Substitutions in a nanobody against a UPF0033 domain protein

The surface covered by the nanobody, on a UPF0033 domain-containing protein from Euryarchaeota, was mostly helical, with hydrophobic side chains lying among charged and polar ones. Binding was never measured; all structures and outcomes described here were computed predictions.

Target sequence: MELKLKQIEDGVFELDVRGNACPFPQIYTELALKKIGDARLEIITDNPPSARDLPIVLKKRGYQVESEKEGDHWRIKIWK

Starting nanobody sequence: EVQLVESGGGLVQAGGSLRLSCVASGIGANLDFMAWYRQPPGNERDWVATITLSAIYYADSVKGRFTVSRDNAKNTLYLQMNSLEPEDTATYYCWDIERNIWGQGTLVTVSS

Here is the predicted structure of the unmutated complex.
């Protein structure tokens, strides 16, 4: 239940949403973006539908998005 | 401190309707990220619905029957439950996701 959001570099936060099925990765991403403001966000997900859909939704909202598969999970990097 | 109080539960016949309320109070209270969960007797809490700043999400088991709304002027979250089934019998909780605060719950019993 606790949001797994941590600062990993100055101005860069990491959100770990592994173990969550739809729609929780998207819900937690929205909450993290509210909390961090203009900082950069890196999302870790092991849910294939979320890895496909999060970049699409975020690009429509005006974010720049890069996604990489890293072994058994995806890392989705988000900035403006 | 933020507090949540649910109300509106009761006994209803299958096919009926109920509207639950969740009133948020206290300094810093808002309804920006809120959820409904339910706990059937003897079982774990199950997710029902979530409302965020941009969207409303529903569990498959309640889609088309349940509707979430909020009234920010009254600091009140609503759950409209239609076409109720005995399987909907549970204690219903609201959850402030942002603050990780739960209400104490309101019991809904659906009889045949």
């Amino acid at each position: 239940m606790e949001l797994k959001l941590k600062q990993i570099e100055d101005g860069v936060f990491e959100l770990d949403v592994r173990g969550n099925a739809c729609p929780f990765p998207q819900i937690y991403t929205e909450l993290a973006l509210k909390k961090i403001g203009d900082a950069r966000l890196e999302i870790i997900t092991d849910n294939p539908p979320s890895a496909r859909d999060l970049p699409i939704v975020l690009k429509k909202r005006g974010y720049q998005v890069e996604s990489e598969k890293e072994g058994d999970h995806w890392r989705i990097k988000i900035w403006k | 401190e933020v507090q949540l109080v649910e109300s509106g539960g009761g006994l209803v016949q299958a096919g009926g309707s109920l509207r639950l309320s969740c009133v948020a109070s206290g300094i810093g209270a808002n309804l920006d990220f809120m959820a409904w969960y339910r706990q059937p007797p003897g079982n774990e809490r199950d997710w029902v619905a979530t409302i965020t700043l941009s969207a409303i999400y529903y569990a498959d088991s309640v889609k088309g029957r349940f509707t979430v709304s909020r009234d920010n002027a009254k600091n009140t979250l609503y759950l409209q439950m239609n076409s109720l089934e005995p399987e909907d019998t549970a204690t219903y909780y609201c959850w402030d996701i942002e603050r990780n605060i739960w209400g104490q719950g309101t019991l809904v019993t659906v009889s045949s």

Residues were numbered sequentially along each chain, not by an antibody scheme. The target presented Phe24, Gln26, Ile27, Glu30, Leu31, Lys34 and Arg61 on helices, and Met1, Glu2 and Pro23 on loops. The binder met them with its three complementarity-determining regions (CDRs) and framework residue Trp47.

1. The first variant changed binder Thr52 to Ile in CDR2 and Ile97 to Val in CDR3. Thr52 had rested against target Ile27 and Glu30, hydrogen bonding to the latter, while Ile97 grazed Ile27 and Leu31. Introducing the pair lowered predicted affinity, and it was dropped. Ile52 kept the packing but could not form the bond, and the binder shifted, breaking the salt bridge from its Asp32 to target Lys34. Val97 met target Met1 and Ile27.

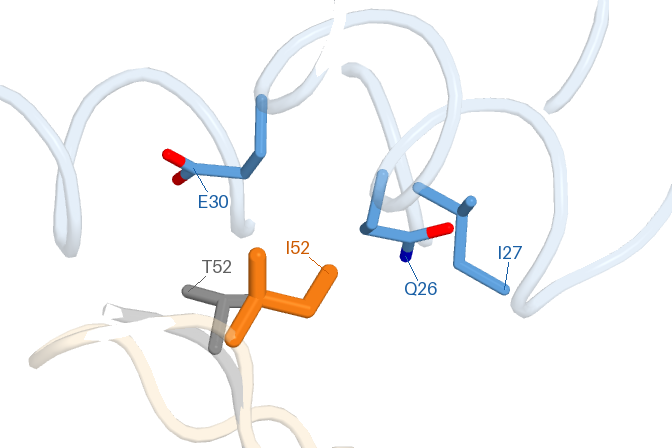
Thr52 to Ile near target Gln26, Ile27 and Glu30, with the old binder overlaid on the new pose (old side chain gray, new orange, target residues blue). Each close-up shows one of several predicted models, with close polar atoms joined by dashes; the description keeps to bonds found in a majority of the models.

2. Binder Asn30 in CDR1, at the edge of target Lys34, became Asp, and Leu53 in CDR2, whose backbone hydrogen bonded to target Glu30, became Phe. Modelled affinity declined from that of the starting design. Both new residues touched the target only lightly; loss of the backbone bond was an incomplete explanation at best.

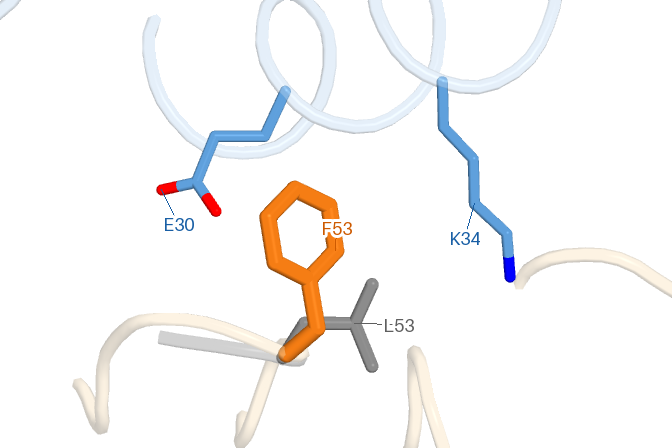
Leu53 to Phe beside target Glu30 and Lys34.

3. This variant combined Tyr57 to Phe in CDR2 with Glu98 to Ala in CDR3. Tyr57 had covered target Pro23, Gln26 and Ile27 and hydrogen bonded to Gln26; Glu98 had contacted Leu31 and formed a salt bridge with Lys34. Predicted affinity was severely compromised. The binder could no longer be placed reliably. Removing the charge opposite Lys34 was a plausible cause, although neither substitution was isolated.

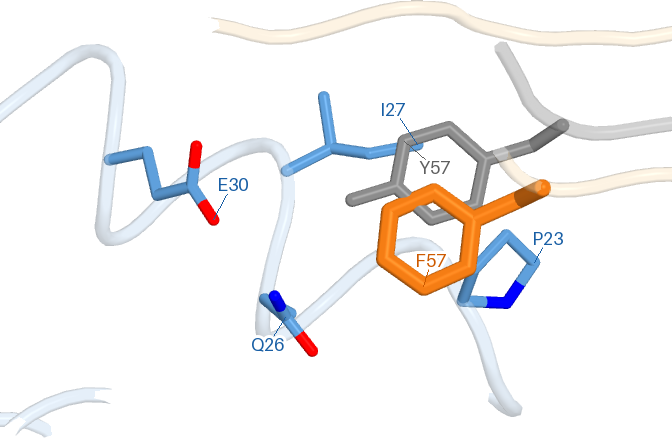
Tyr57 to Phe with target Pro23, Gln26, Ile27 and Glu30.

4. Leu53 to Phe was next paired with Glu98 to Asp, altering the binder residues that bonded to target Glu30 and Lys34, respectively. Together they reduced expected affinity. Phe53 only brushed Glu30, whereas Asp98 kept the Leu31 contact and formed salt bridges with Lys34 and Lys35. Since the charge pairing survived, the recurring phenylalanine may have been responsible.

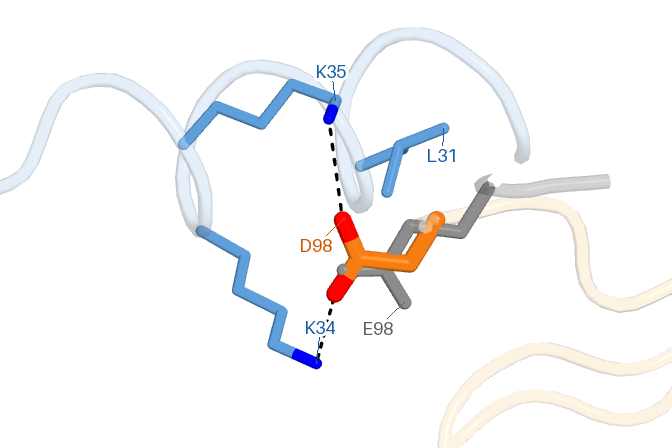
Glu98 to Asp with target Leu31, Lys34 and Lys35.

5. Binder Thr52, which lay against target Ile27 and hydrogen bonded to Glu30, was changed to Ile alone. Computed affinity fell below that of the starting design. The packing remained, but the bond disappeared, and the binder again shifted and lost its Asp32 salt bridge. This suggested that a small hydroxyl group facing the Glu30 carboxylate helped to position the nanobody.

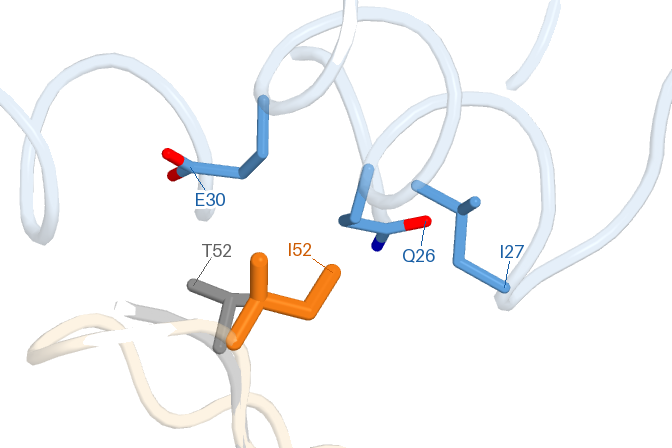
Thr52 to Ile near target Gln26, Ile27 and Glu30, with the old binder overlaid on the new pose.

6. Binder Leu53, with its backbone bond to target Glu30, was shortened to Val. Predicted affinity was essentially unaltered, and the starting design was retained. Val53 made only slight contact with Glu30, implying that neither the bond nor the longer side chain was essential.

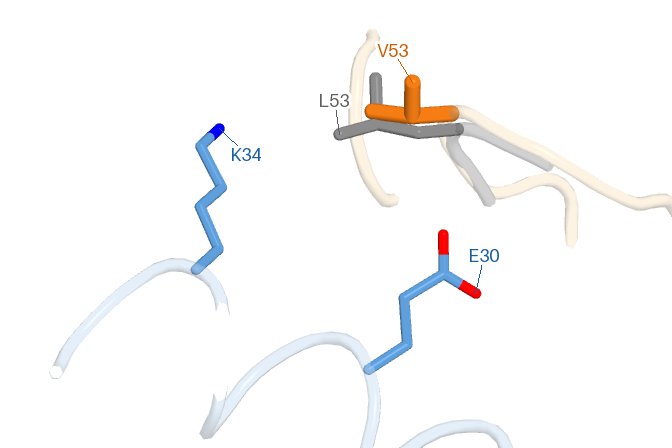
Leu53 to Val beside target Glu30 and Lys34.

7. Tyr57 to Arg replaced the binder ring lying across target Pro23, Gln26 and Ile27. This substitution sharply lowered modelled affinity. In a shifted pose, Arg57 hydrogen bonded to Gln26 and formed a salt bridge with target Asp53, but the ring's packing was gone. The new charge pair apparently could not replace a broad nonpolar contact.

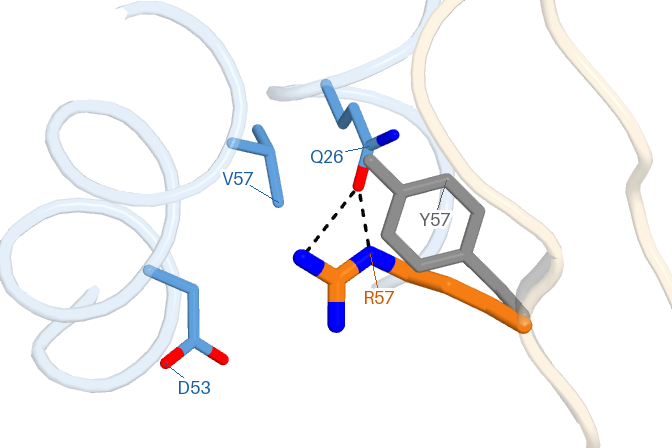
Tyr57 to Arg near target Gln26, Asp53 and Val57, with the old binder overlaid on the new pose.

8. Binder Ala55 in CDR2, which had no stable contact, became Ser, and Asn100 in CDR3, which grazed target Met1, became Arg. Predicted affinity improved over the starting design, and both substitutions were carried forward. Ser55 hydrogen bonded to target Arg61, while Arg100 still only grazed Met1. The added hydroxyl offered a possible explanation, but the two contributions were not separated.

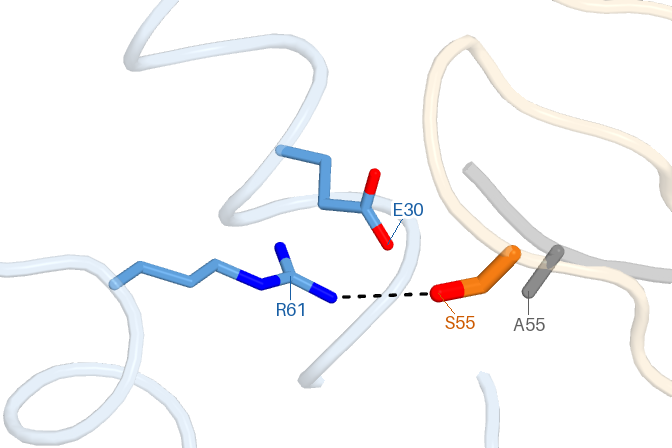
Ala55 to Ser with target Glu30 and Arg61.

9. In CDR1, Asp32 to Leu was combined with Phe33 to Tyr. Asp32 had formed a salt bridge with target Lys34, and Phe33 had nestled against Glu30, Leu31 and Lys34. Expected affinity was greatly compromised. No dependable pose emerged, so the lost charge, the added hydroxyl or both could have been responsible.

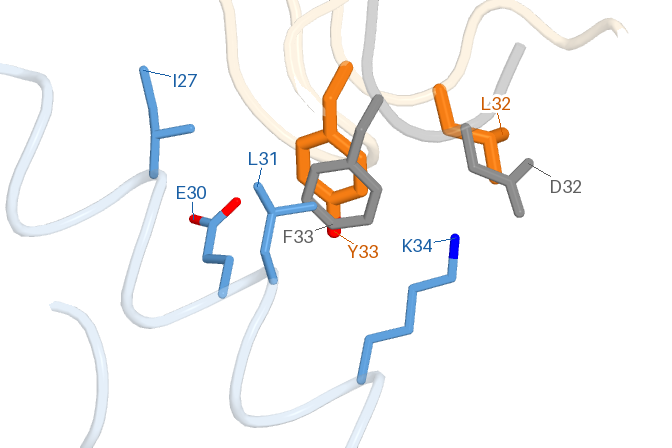
Phe33 to Tyr and Asp32 to Leu with target Ile27, Glu30, Leu31 and Lys34.

10. Binder Leu53, now lightly touching target Glu30 and Lys34, became Pro, and Tyr57, covering Pro23, Gln26 and Ile27 and bonding to Glu30, became Ser. These substitutions weakened predicted binding. Pro53 brushed Glu30, and Ser57 retained only the Pro23 contact. Serine was probably too small to cover the patch, though proline may also have constrained the loop.

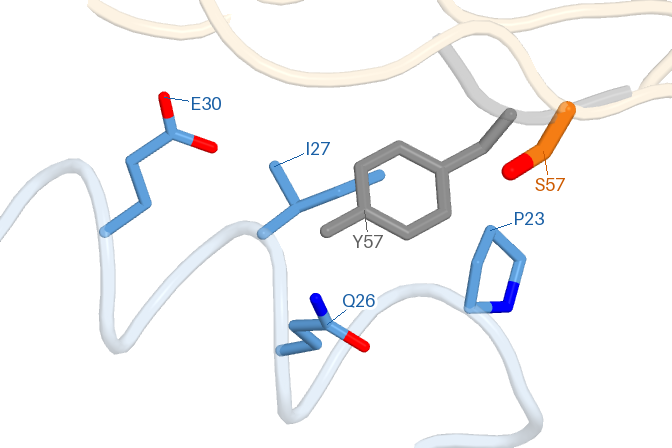
Tyr57 to Ser with target Pro23, Gln26, Ile27 and Glu30.

11. Phe33 to Tyr was paired with Glu98 to Tyr. Both original binder residues had contacted target Leu31 and Lys34, with Glu98 supplying a salt bridge. Computed affinity declined steeply from the best design so far. The pose was too uncertain to assign contacts, but losing an acid and adding bulk beside Lys34 were plausible liabilities.

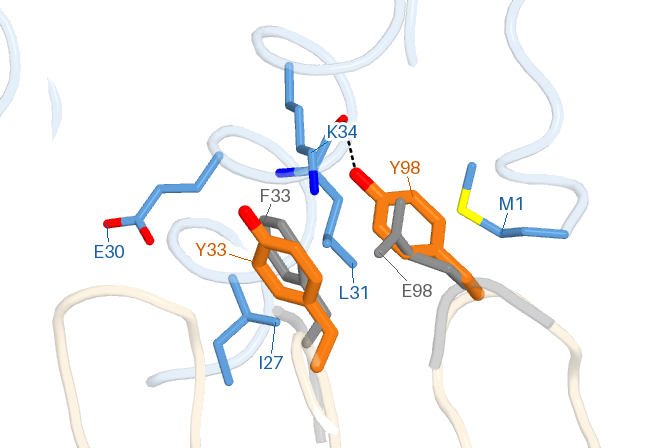
Glu98 to Tyr and Phe33 to Tyr with target Met1, Ile27, Glu30, Leu31 and Lys34.

12. Binder Phe33, set against target Glu30, Leu31 and Lys34, again became Tyr, while Arg100, grazing Met1, became Lys. Predicted affinity was heavily compromised. Both positions kept their contacts, and binder Glu98 lost its packing against Lys34, which scarcely explained so large an effect. Tyr33 was common to three steep declines, suggesting that its hydroxyl was poorly accommodated, although it was never tested alone.

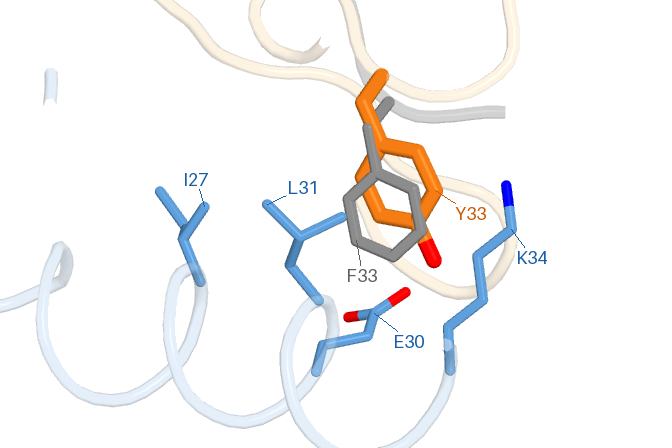
Phe33 to Tyr with target Ile27, Glu30, Leu31 and Lys34.

13. Binder Ser55, hydrogen bonded to target Arg61, was changed to Asp. Introducing the acid kept modelled affinity about level, and serine was retained. Asp55 only skirted Glu30 and Arg61. Attraction to one may have offset repulsion from the other, and the serine's bond appeared dispensable.

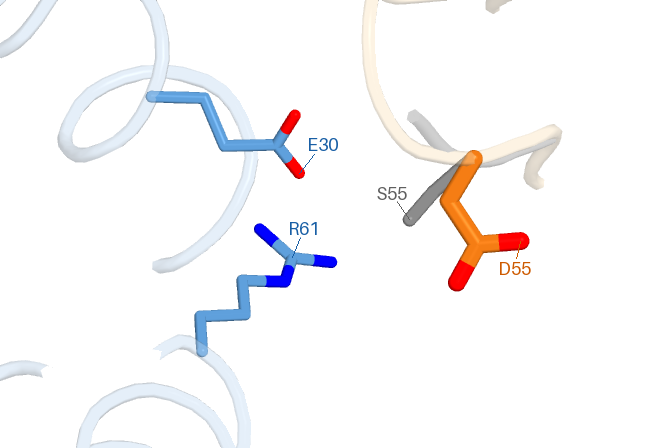
Ser55 to Asp with target Glu30 and Arg61.

14. Ile97 to Leu altered a CDR3 residue in marginal contact with target Ile27 and Leu31. Predicted affinity rose above the best design so far, and Leu97 was carried forward. It touched the same residues just as lightly, so the contacts did not explain the gain.

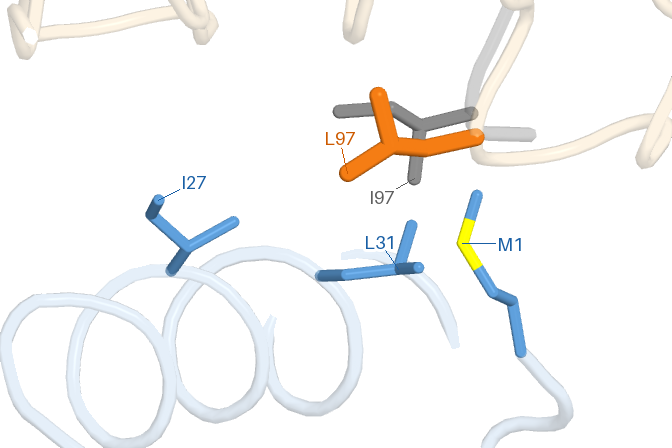
Ile97 to Leu with target Met1, Ile27 and Leu31.

15. Binder Leu97, on the fringe of target Ile27 and Leu31, was then changed to Val. Expected affinity was practically unaltered, and leucine stayed. Val97 grazed only Leu31, consistent with direct packing mattering little at this position.

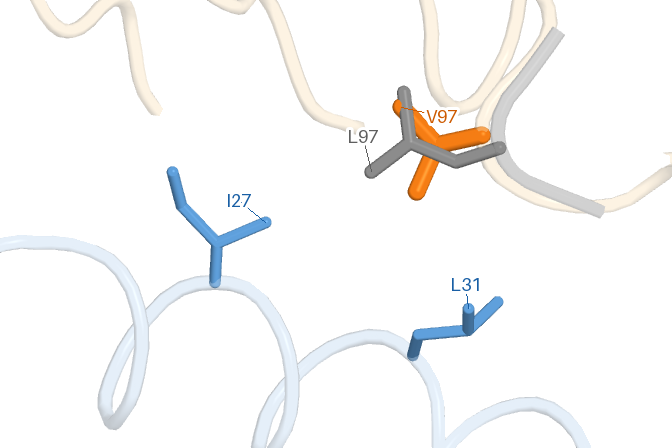
Leu97 to Val with target Ile27 and Leu31.

16. Tyr57 to Met was combined with Trp95 to Thr in CDR3. Tyr57 had covered target Pro23, Gln26 and Ile27 and bonded to Gln26 and Glu30, while Trp95 had leaned on Met1. The pair greatly lowered predicted affinity. Met57 packed against Ile27 alone, and Thr95 had no lasting contact. The loss of two aromatic surfaces probably outweighed new hydrogen bonds from binder Ser55 to Gln26 and Glu30.

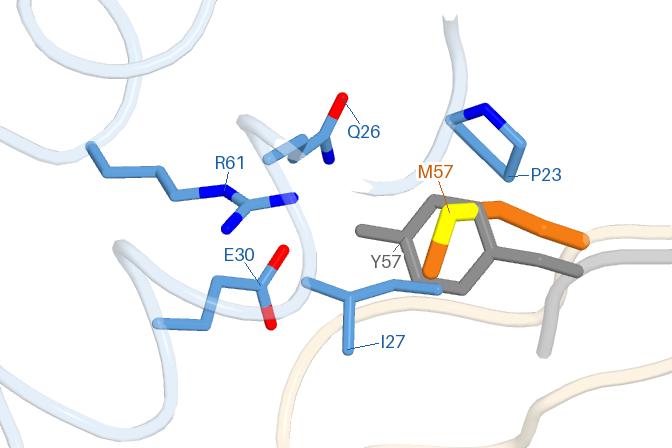
Tyr57 to Met with target Pro23, Gln26, Ile27, Glu30 and Arg61.

17. Binder Ser55, bonded to target Arg61, became Arg, and Arg100, by now in a salt bridge with target Glu2, became Glu. Computed affinity showed no real departure from the best design so far, and neither was kept. Arg55 brushed Gln26 and Glu30, and Glu100 brushed Glu2 and Leu3. Unless opposing effects cancelled, neither lost interaction seemed critical.

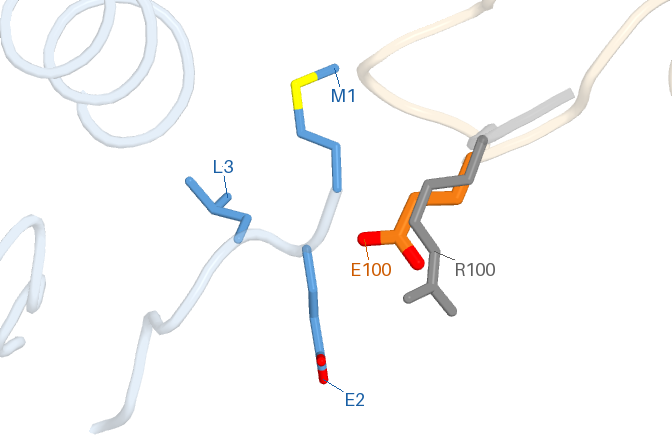
Arg100 to Glu with target Met1, Glu2 and Leu3.

18. In CDR2, Ser54 to Glu accompanied Tyr57 to Phe. Both original residues had hydrogen bonded to target Glu30, and Tyr57 also to Gln26. Predicted affinity improved, and both substitutions were carried forward. Glu54 formed a salt bridge with target Arg61 despite lying near the like-charged Glu30. Phe57 still covered Pro23, Gln26 and Ile27, while binder Ser55 gained bonds to Gln26 and Glu30. The ring thus seemed sufficient at position 57, and the new charge pair may have supplied the gain.

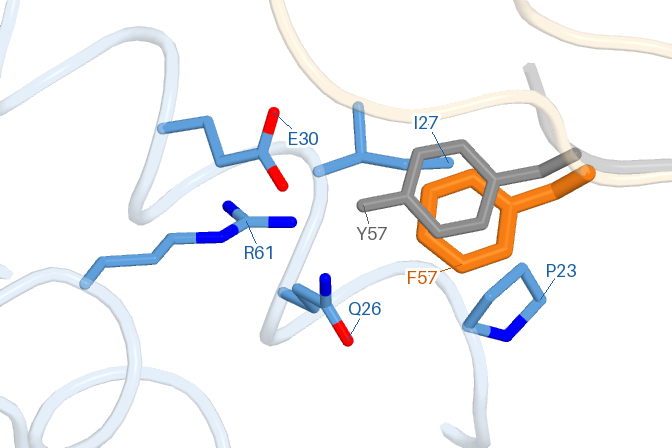
Tyr57 to Phe with target Pro23, Gln26, Ile27, Glu30 and Arg61.

19. Binder Glu54, paired with target Arg61, was returned to Ser, and Ser55, bonded to Gln26, Glu30 and Arg61, to Ala. The reversions lowered modelled affinity and were discarded. Ser54 hydrogen bonded to Glu30 and touched Arg61, but Ala55 made no consistent contact. The salt bridge, the Ser55 bonds or both had probably been contributing.

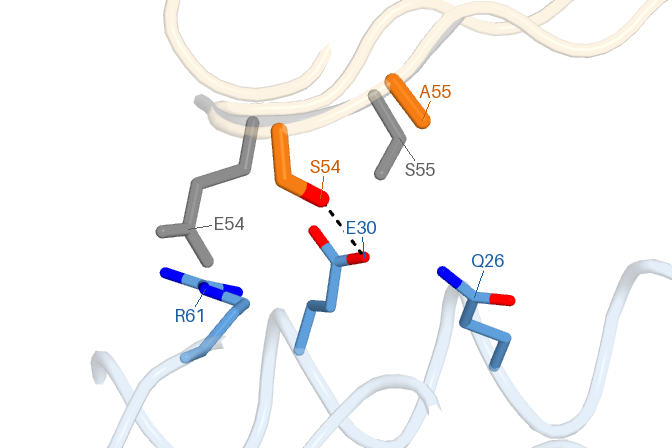
Glu54 to Ser and Ser55 to Ala with target Gln26, Glu30 and Arg61.

The best design overall was variant 18, which carried Ser54 to Glu, Ala55 to Ser, Tyr57 to Phe, Ile97 to Leu and Asn100 to Arg. Its interface was modelled with confidence, and its predicted binding was far better than that of the starting nanobody.

Final sequence: EVQLVESGGGLVQAGGSLRLSCVASGIGANLDFMAWYRQPPGNERDWVATITLESIFYADSVKGRFTVSRDNAKNTLYLQMNSLEPEDTATYYCWDLERRIWGQGTLVTVSS

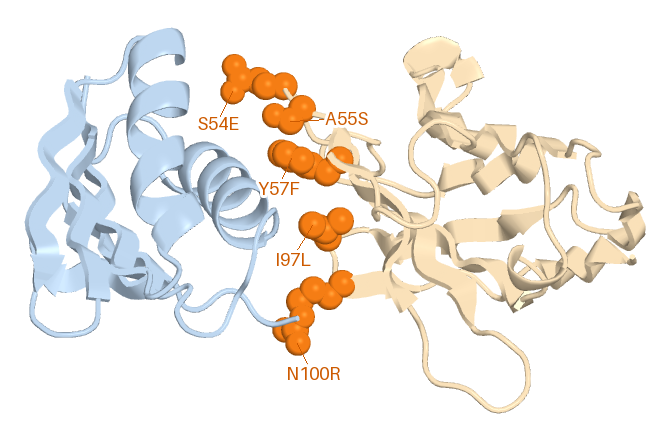
The final complex, with the target pale blue, the binder pale orange and side chains that differ from the start as orange spheres.

Overall, the predictions favored a binder with two aromatic contacts: Phe33 against target Glu30, Leu31 and Lys34, and Phe or Tyr at position 57 across Pro23, Gln26 and Ile27. Binder Trp47 and Thr50 added packing but were never varied. Around this core, the favored side chains complemented the target's polar groups, with acids at 32 and 98 facing Lys34, the Thr52 hydroxyl facing Glu30, and Glu54 and Ser55 together engaging Arg61, Gln26 and Glu30. Leucine was preferred to isoleucine at 97 for no evident reason, while positions 55 and 100 tolerated some variation in charge. The predictions disfavored isoleucine at 52 and arginine at 57. On the evidence of paired substitutions only, they also argued against other nonaromatic residues at 57, tyrosine at 33, phenylalanine at 53 and removal of either acid facing Lys34.